The target is a phage protein. The site on it combines an N-terminal helix, the face of several strands, and a loop near the C-terminus. The binder is an antibody Fv.

Target sequence: MVSAKRKAIESLYIGKCIITEYKEVRNEVTKITKHREVSVVTDQPCKLSFERISSVNQSDGAKAVTQAVKLFIAPEIVIKPGSKITVTQNGVTTDYQNSGEPARYSSHQEIMLELFKGWA

Starting design: VH: EVQLVESGGGLVQPGGSLRLSCAASGFTFSDYDMNWVRQAPGKGLEWVGEIGRKELGYTTHYAESVKGRFTISRDDSKNSLYLQMNSLKTEDTAVYYCARFNDRVGDGMSDDERADPWGQGTTVTVSS VL: DIVMTQTPLSLSVTPGQPASISCKSSQSLVPSYGYTYLNWVLQKPGQSPQRLIYEVSKRDSGVPDRFSGSGSGTDFTLKISRVEAEDVGVYYCMQIWDPPTFGQGTKLEIK

A model of the two together, with the target as the first chain:
Amino acid sequence: MVSAKRKAIESLYIGKCIITEYKEVRNEVTKITKHREVSVVTDQPCKLSFERISSVNQSDGAKAVTQAVKLFIAPEIVIKPGSKITVTQNGVTTDYQNSGEPARYSSHQEIMLELFKGWA
Amino acid sequence: EVQLVESGGGLVQPGGSLRLSCAASGFTFSDYDMNWVRQAPGKGLEWVGEIGRKELGYTTHYAESVKGRFTISRDDSKNSLYLQMNSLKTEDTAVYYCARFNDRVGDGMSDDERADPWGQGTTVTVSS
Amino acid sequence: DIVMTQTPLSLSVTPGQPASISCKSSQSLVPSYGYTYLNWVLQKPGQSPQRLIYEVSKRDSGVPDRFSGSGSGTDFTLKISRVEAEDVGVYYCMQIWDPPTFGQGTKLEIK
């Protein structure tokens, strides 16, 4: 059963995501193994949030402003390290990867994202 | 130091209204969900309601005993949590606490991030 | 709402003796994500409540190791291995998975 808190939070999810893994896939006829992109989660409701992170350069007082990208997603969704997370929100589609361990809450999880840097 | 301080309690007649405040300090208030809990004289703790943090859209949830009569709000610029109580009943007589309940699990939190501070409470008496 | 039922509701203990408090939930507190949102809270006489135990068995900073929590599913226990005078107060189990709910409280007194 999904709690009332989780339902309320999920009503904020205006984005959708696809989670893709780069996996070895064996052709059972040829016995040849190839790496392929495999979508392990599709059409997943989510929310991207953008936070500004300021840093101060001591040498001249100039500030570098960096946007942190945070994904809000259902708590049971598993994102393996190295996965590609393709998020569409407000008509914009962007490929990401996780940049740290998720923060897990009773109603959801929060995952810091960075731009996808390609398959390793 | 993490602190929560309630204020605004007092004596009010049935059917009246009262607004409670909770001043927060020592943590980034906007990053946390906040709760109200009450305790009638000589009784146990009863959850009143919660308000989600900014990133969770300030969503509110209430105990059935207060739904429709009480409204929780917050002002992150003032590090303040509020409880507007309308149509008060004698059974609303209680000490009211504000509290931070952390439902984040796993490793990677400091003691301060994991803590569940409670305020000292403010007394509401609803009596003819 | 998840109903939390504590037993006993009152407990009188000689200093140095153990104490045990049971808490049962009306439904399982182990969500499909593998975490159990069960806390123990102490309200000492004349004071605000304070959390002692989170996630069933994890002690908050500064809580003596004579306090231990255990359990799973619907059945949870708080134990105090050697009760001290400072342990008097009312102990509540509490769940925060759905709308938060508390047990009725267990008043611990010294004989």
């Amino acid at each position: 059963m999904v709690s009332a808190k989780r339902k309320a939070i999920e009503s904020l999810y205006i984005g959708k995501c696809i989670i893709t893994e780069y996996k070895e896939v064996r052709n059972e006829v040829t016995k040849i193994t190839k790496h392929r992109e495999v979508s392990v989660v599709t059409d997943q409701p989510c929310k991207l949030s953008f936070e500004r992170i300021s840093s101060v350069n001591q040498s001249d007082g100039a500030k570098a402003v960096t946007q942190a990208v945070k994904l809000f997603i259902a708590p049971e969704i598993v994102i393996k390290p190295g996965s590609k997370i393709t998020v569409t929100q407000n008509g914009v589609t962007t490929d990401y990867q996780n940049s740290g361990e998720p923060a897990r809450y009773s109603s959801h999880q929060e995952i810091m994202l960075e731009l996808f840097k390609g398959w390793a | 130091e993490v602190q929560l301080v309630e204020s605004g309690g007092g004596l009010v007649q049935p059917g009246g209204s009262l607004r409670l405040s909770c001043a927060a300090s020592g943590f980034t208030f906007s990053d946390y969900d906040m709760n109200w809990v009450r305790q009638a004289p000589g009784k146990g703790l009863e959850w009143v309601g919660e308000i989600g943090r900014k990133e969770l859209g300030y969503t509110t949830h209430y105990a059935e005993s207060v739904k429709g009569r009480f409204t929780i709000s917050r002002d992150d610029s003032k590090n303040s949590l509020y409880l507007q109580m309308n149509s008060l009943k004698t059974e609303d007589t209680a000490v009211y606490y504000c509290a931070r309940f952390n439902d984040r699990v796993g490793d990677g939190m400091s003691d301060d991030e994991r803590a569940d501070p409670w305020g000292q409470g403010t007394t509401v008496t609803v009596s003819s | 709402d998840i109903v939390m039922t504590q037993t006993p509701l009152s407990l009188s203990v000689t200093p140095g003796q153990p104490a045990s408090i049971s808490c049962k939930s009306s439904q399982s507190l182990v969500p499909s994500y593998g975490y159990t949102y069960l806390n123990w809270v102490l309200q000492k006489p004349g004071q605000s409540p304070q959390r002692l135990i989170y996630e069933v068995s994890k002690r908050d900073s500064g809580v003596p190791d004579r306090f231990s929590g255990s359990g799973s599913g619907t059945d949870f226990t708080l134990k105090i291995s050697r009760v001290e005078a400072e342990d008097v107060g009312v102990y509540y189990c509490m769940q925060i998975w759905d709308p938060p709910t508390f047990g009725q409280g267990t008043k611990l007194e010294i004989k």

Numbering runs sequentially along each chain rather than by an antibody scheme. Binder residues carry VH or VL, and residues without a prefix belong to the target. Every structure and every effect on binding described here comes from computation, not from measurement.

At the start, VH D33, VH E50 and VH D103 form salt bridges with K5 on the helix. CDR-H2 lies against the strands around K70, F72 and E110, while CDR-H3 and CDR-L1 meet the loop around Y105 and S106. Each variant is built from and compared with the reference, the best design so far.

What does VL Y33Q do in CDR-L1?

Prediction: The mutation is predicted to be neutral, and the reference stays. Tyrosine rests against P75 and hydrogen-bonds to the S106 backbone. Glutamine also rests against P75 and bonds to that residue's backbone instead, while VL W97 gains contact with S106. One backbone bond seems to substitute for the other.

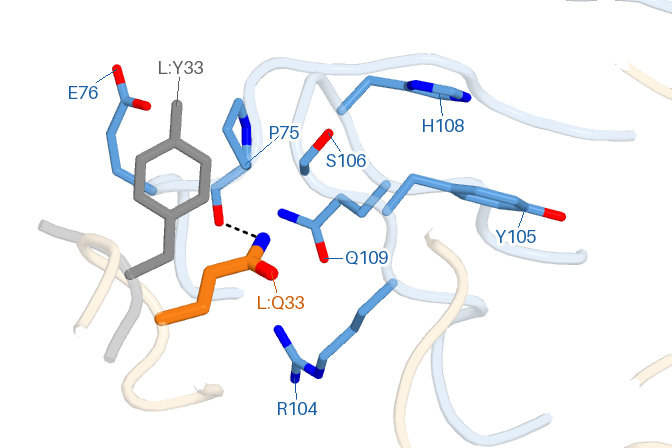
VL Y33Q near P75 and S106, with the old side chain gray, the new one orange and target residues blue. Each close-up shows one of several predicted models, with close polar atoms joined by dashes; the text goes by what most predictions agree on, which may be fewer bonds.

How do VH D103E, VL S32D and VL Y37F fare together?

Prediction: The variant ranks lower and is dropped. In the reference, VH D103 and VL Y37 both hydrogen-bond to S106, and VL S32 has no steady contact. The variant cannot be placed on the target with confidence, so its contacts are unknown. A longer acid and a missing hydroxyl might disturb the bonds to S106, but that is conjecture.

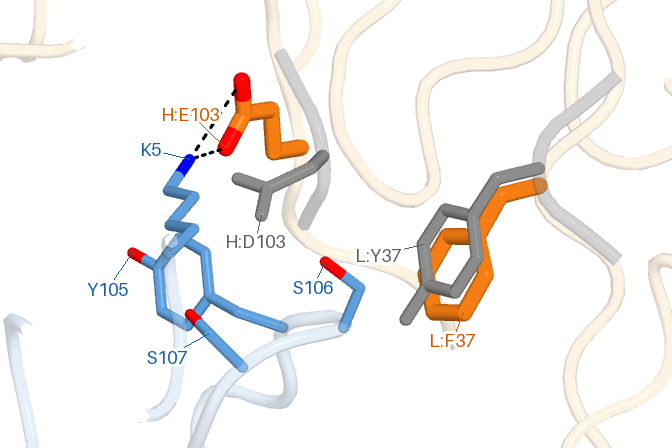
VH D103E and VL Y37F with K5, Y105, S106 and S107.

What follows from VH G57Y in CDR-H2?

Prediction: Predicted affinity is about unchanged, so glycine stays. Where glycine only grazes L12, tyrosine lies against L12 and K47 and hydrogen-bonds to K47. However, VH E55 loses its backbone bond to K47 and VH T59 leaves A8, which may cancel the gain.

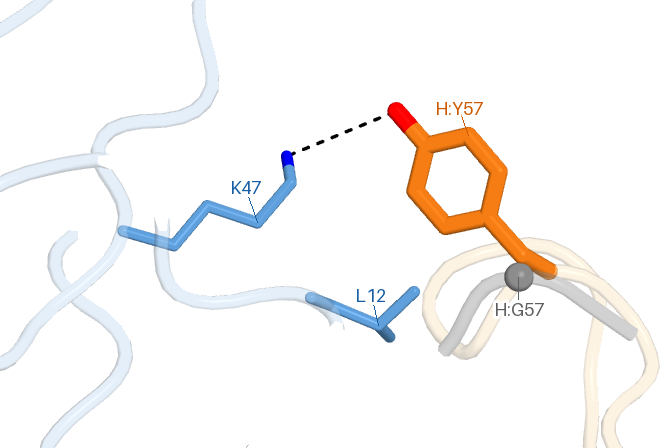
VH G57Y beside L12 and K47.

How does VH R53Y, in the same loop, compare?

Prediction: It is predicted to bind better and becomes the reference. Arginine contacts Y105 and forms a salt bridge with E110. Tyrosine instead sits against E110 and hydrogen-bonds to it and to H108. Nearby, VH E55 loses its salt bridge with K70 but also its closeness to the like-charged E110. A hydroxyl-bearing ring appears to suit this patch better than a flexible cation.

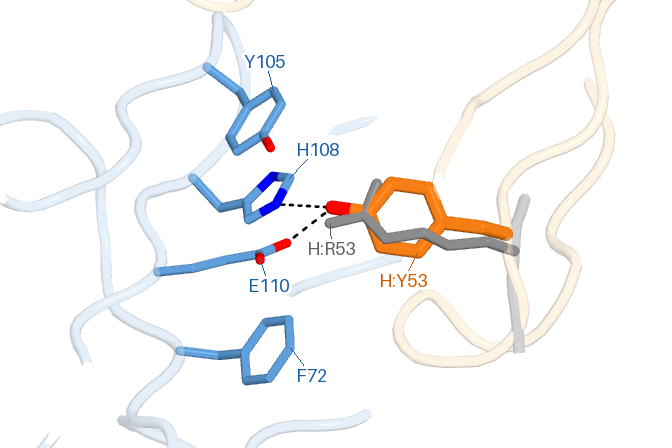
VH R53Y among F72, Y105, H108 and E110.

What happens with VH D103Y, VL Y35F and VL D98Y?

Prediction: Predicted affinity decreases sharply, and the reference stands. VH Y103 contacts R104 and Y105 but lacks the aspartate's hydrogen bonds to S106. VL Y98 gives up the contact with S3, while VL F35 still meets R104. The lost S106 bonds are a plausible cause, though no mutation is isolated.

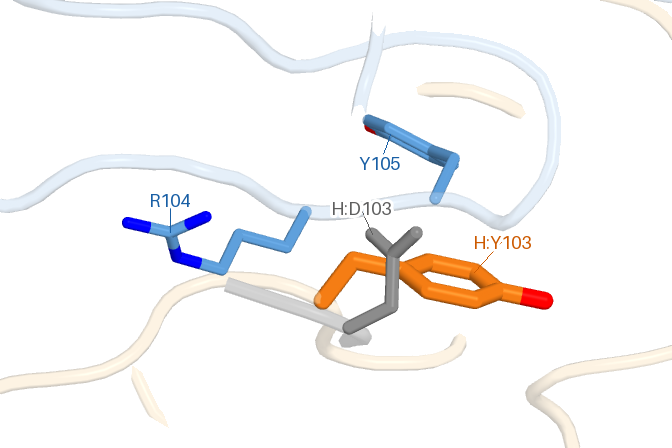
VH D103Y near R104 and Y105, with the old binder overlaid on the new pose.

What is the effect of VL P99F in CDR-L3?

Prediction: The predicted effect is positive, and the mutation is carried forward. Proline makes no steady contact, whereas phenylalanine lies against A4 and K5. The ring probably covers the alanine methyl and the hydrocarbon stem of the lysine. CDR-H2 contacts also shift: VH Y53 reaches F72 and VH E55 bonds to S49, while VH L56 leaves H108.

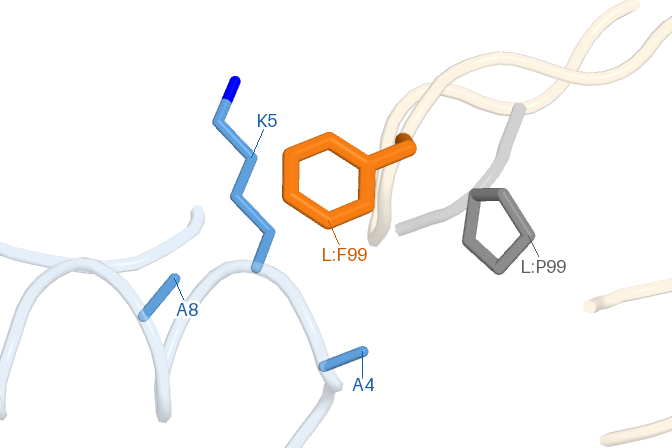
VL P99F beside A4, K5 and A8.

What does the charge reversal VH E55K do?

Prediction: It is predicted to be deleterious and is not kept. Glutamate pairs with K70 and hydrogen-bonds to S49. Lysine pairs with E51 instead, loses the S49 bond and puts positive charge beside K70. The bridge from VH D33 to K5 and the bond from VH Y53 to H108 also go. With both charges nearby, this position seems to prefer K70 as its partner.

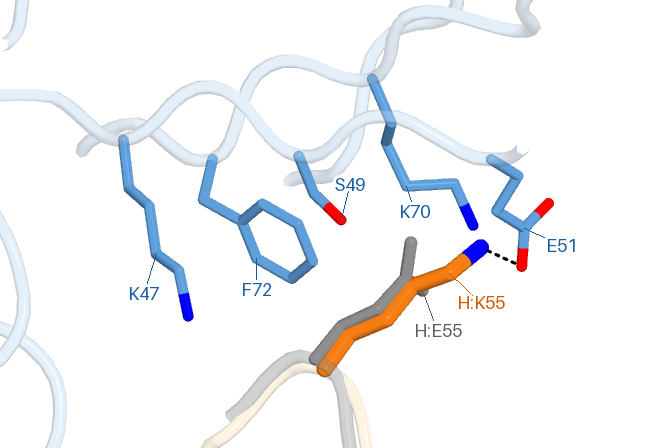
VH E55K with S49, E51, K70 and F72.

How do VH E50W, VH E55D and VH G57R fare in CDR-H2?

Prediction: The variant ranks higher and becomes the reference. VH W50 packs against K5 in place of a salt bridge. VH D55 keeps the pairing with K70, though it loses the S49 hydrogen bond and sits near the like-charged E51. VH R57 reaches K47, where glycine only brushed L12. Elsewhere, VH Y53 bonds to K70 rather than H108, and K5 pairs with VH D103 rather than VH D33. Added packing on the lysines may explain the gain, but the credit belongs to the whole set.

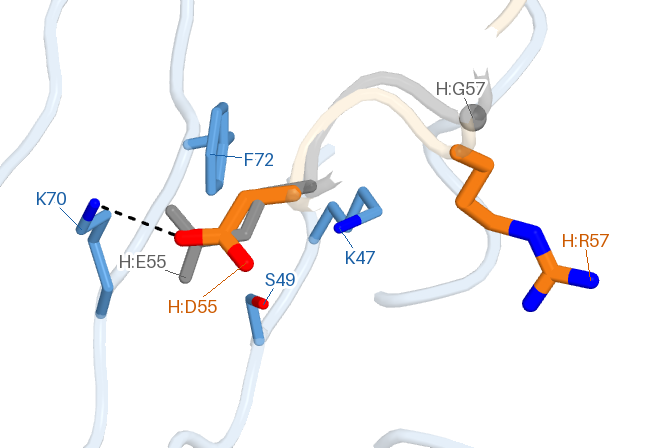
VH E55D and VH G57R with K47, S49, K70 and F72.

What comes of VL Y33N, VL Y37N and VL F99D?

Prediction: The variant is predicted to bind far worse and is discarded. VL N33 bonds to the Y105 backbone but leaves P75, R104 and H108. VL N37 loses S106, as do the side-chain bonds of VH D103. VL D99 hardly reaches the helix where phenylalanine covered A4, K5 and A8. Small polar side chains probably cannot fill the space these rings occupied.

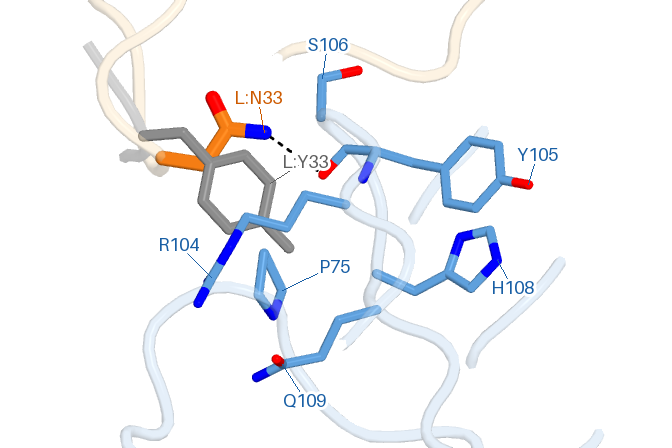
VL Y33N near P75, R104, Y105 and H108.

How do VH L56S, VL D98N and VL F99Y compare with the reference?

Prediction: The combination ranks far lower and is not kept. VH L56 fills a hydrophobic patch made by I9, L12 and F72, which serine largely vacates. VL N98 keeps S3 and the K5 backbone bond but loses A4, and VL Y99 loses A8. VH Y53 also loses its bond to K70. The emptied patch is a likely contributor, although the effects cannot be separated.

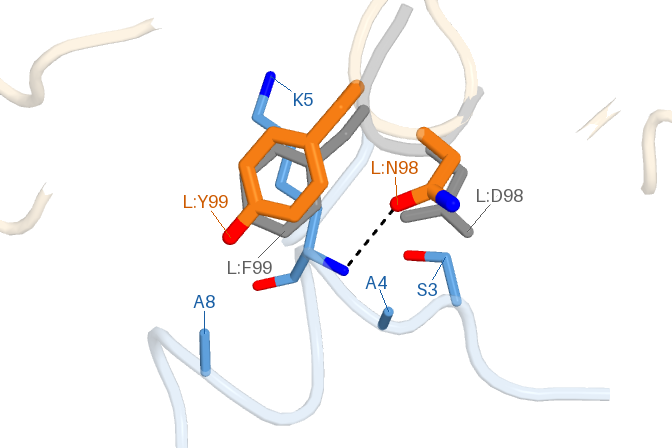
VL D98N and VL F99Y beside S3, A4, K5 and A8.

What do VH D103S, VH R104S and VL S32D do together?

Prediction: The predicted effect is negative, so the reference stays. VH S103 retains neither the K5 salt bridge nor the S106 hydrogen bonds. VH S104 loses A103 but keeps Y105 and bonds to the backbone of the target's R104. VL position 32 has little contact before or after. The new bonds, including one from VL W97 to S106, apparently fall short of replacing the old.

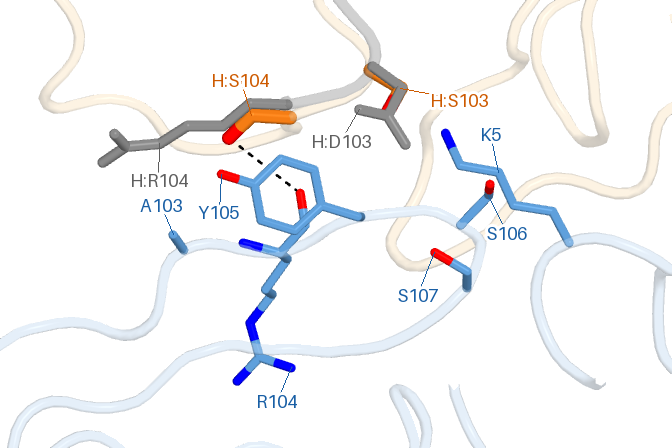
VH D103S and VH R104S with the target's K5, A103, R104, Y105 and S106.

What is the result of VH D103Y, VL S32R and VL F99N?

Prediction: The set is predicted to be strongly deleterious and is dropped. VH Y103 touches K5 without a salt bridge and loses the loop. VL R32 reaches S106, which serine did not, but sits near the like-charged R6. VL N99 only skims A4 and K5. Looser contact with both loop and helix could account for the fall.

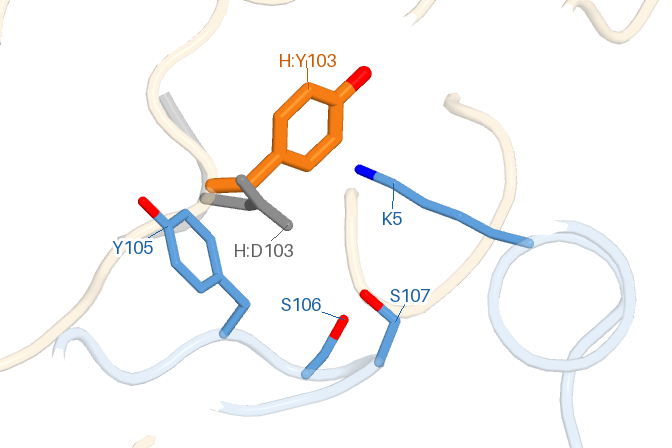
VH D103Y with K5, Y105, S106 and S107.

What does VL F99D do by itself?

Prediction: Predicted affinity decreases greatly, and phenylalanine is retained. Packing on A4, K5 and A8 shrinks to a glancing contact with A4. VH D33 regains its bridge to K5, but VH Y53 and VH D55 lose contacts on the strands. This mutation alone suffices for a large loss, suggesting that the position needs nonpolar bulk more than a charge opposite to K5.

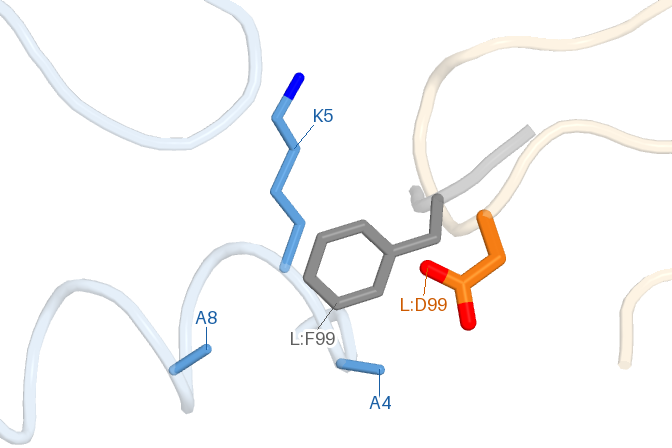
VL F99D beside A4, K5 and A8.

How do VL S32E, VL Y33L and VL I96V fare?

Prediction: The variant ranks about level, leaving the reference in place. VL L33 keeps R104 but loses P75 and the H108 backbone bond, and VL E32 approaches the like-charged E76. VL V96 and VL W97 gain backbone bonds to S106, while VH D103 loses a bond there. Gains and losses may balance, and VL position 33 again appears tolerant.

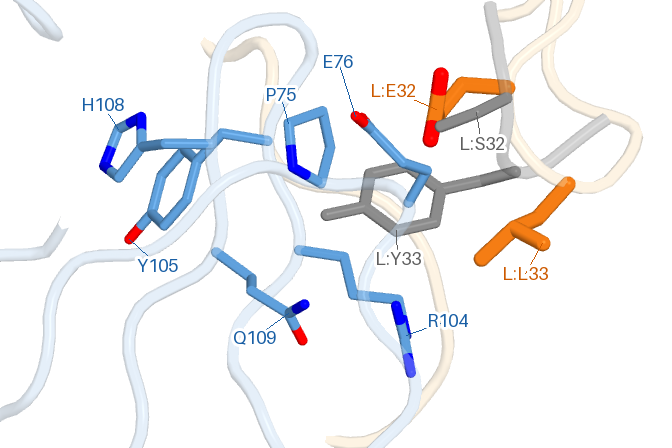
VL Y33L and VL S32E near P75, E76, R104 and H108.

What happens with VH K54V, VH D103I and VL W97T?

Prediction: The variant is predicted to bind much worse and is rejected. VH I103 keeps only Y105, losing the polar contacts with K5 and S106. VL T97 gains a backbone bond to S106 but lacks the tryptophan's packing on M1 and S3. VH K54 only grazed E51 and valine makes no steady contact, so the other mutations are the likelier causes.

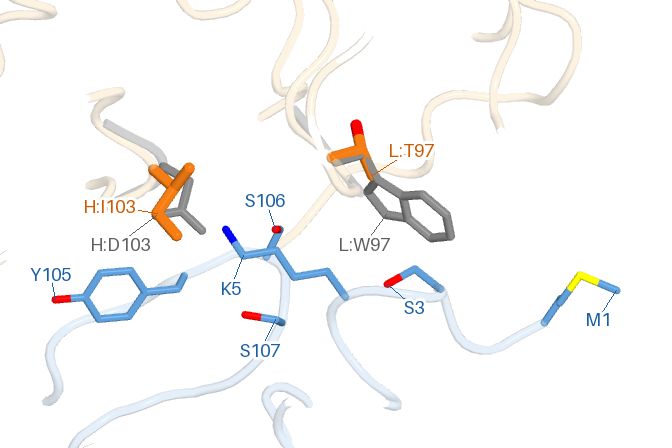
VH D103I and VL W97T with M1, S3, K5, Y105 and S106.

The best design overall carries VH E50W, VH R53Y, VH E55D, VH G57R and VL P99F. It ranks far higher than the start, and its interface is modelled with confidence.

Final design: VH: EVQLVESGGGLVQPGGSLRLSCAASGFTFSDYDMNWVRQAPGKGLEWVGWIGYKDLRYTTHYAESVKGRFTISRDDSKNSLYLQMNSLKTEDTAVYYCARFNDRVGDGMSDDERADPWGQGTTVTVSS VL: DIVMTQTPLSLSVTPGQPASISCKSSQSLVPSYGYTYLNWVLQKPGQSPQRLIYEVSKRDSGVPDRFSGSGSGTDFTLKISRVEAEDVGVYYCMQIWDFPTFGQGTKLEIK

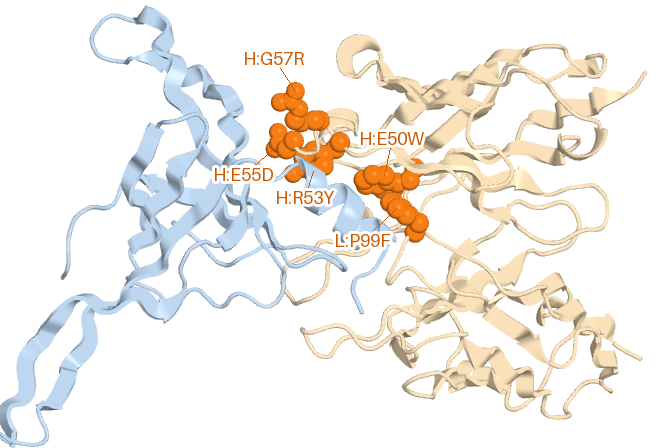
The final complex, with the target pale blue, the binder pale orange and side chains that differ from the start as orange spheres.

On the helix, the predictions favor an aromatic ring at VL 99 over A4, K5 and A8, with phenylalanine outranking both proline and aspartate. VH W50, VL W97 and VL D98 add contacts at this end of the target, though none is tested alone.

On the strands, they favor tyrosine at VH 53 beside E110 and an acid at VH 55 facing K70. A hydrophobic side chain at VH 56 appears to suit I9, L12 and F72, and VH 57 has room for a large residue against K47.

On the loop, they favor aspartate at VH 103, which links S106 to K5, supported by VL Y37 on S106 and the VH V105 backbone on R104. Every variant replacing VH D103 or VL Y37 ranks lower, although always alongside other mutations. VL 33 is more forgiving.

The predictions argue against small polar residues at VL 99 and lysine at VH 55 and, less directly, against emptying the patch under VH L56 or giving up the hydrogen bonds from VH D103 to S106.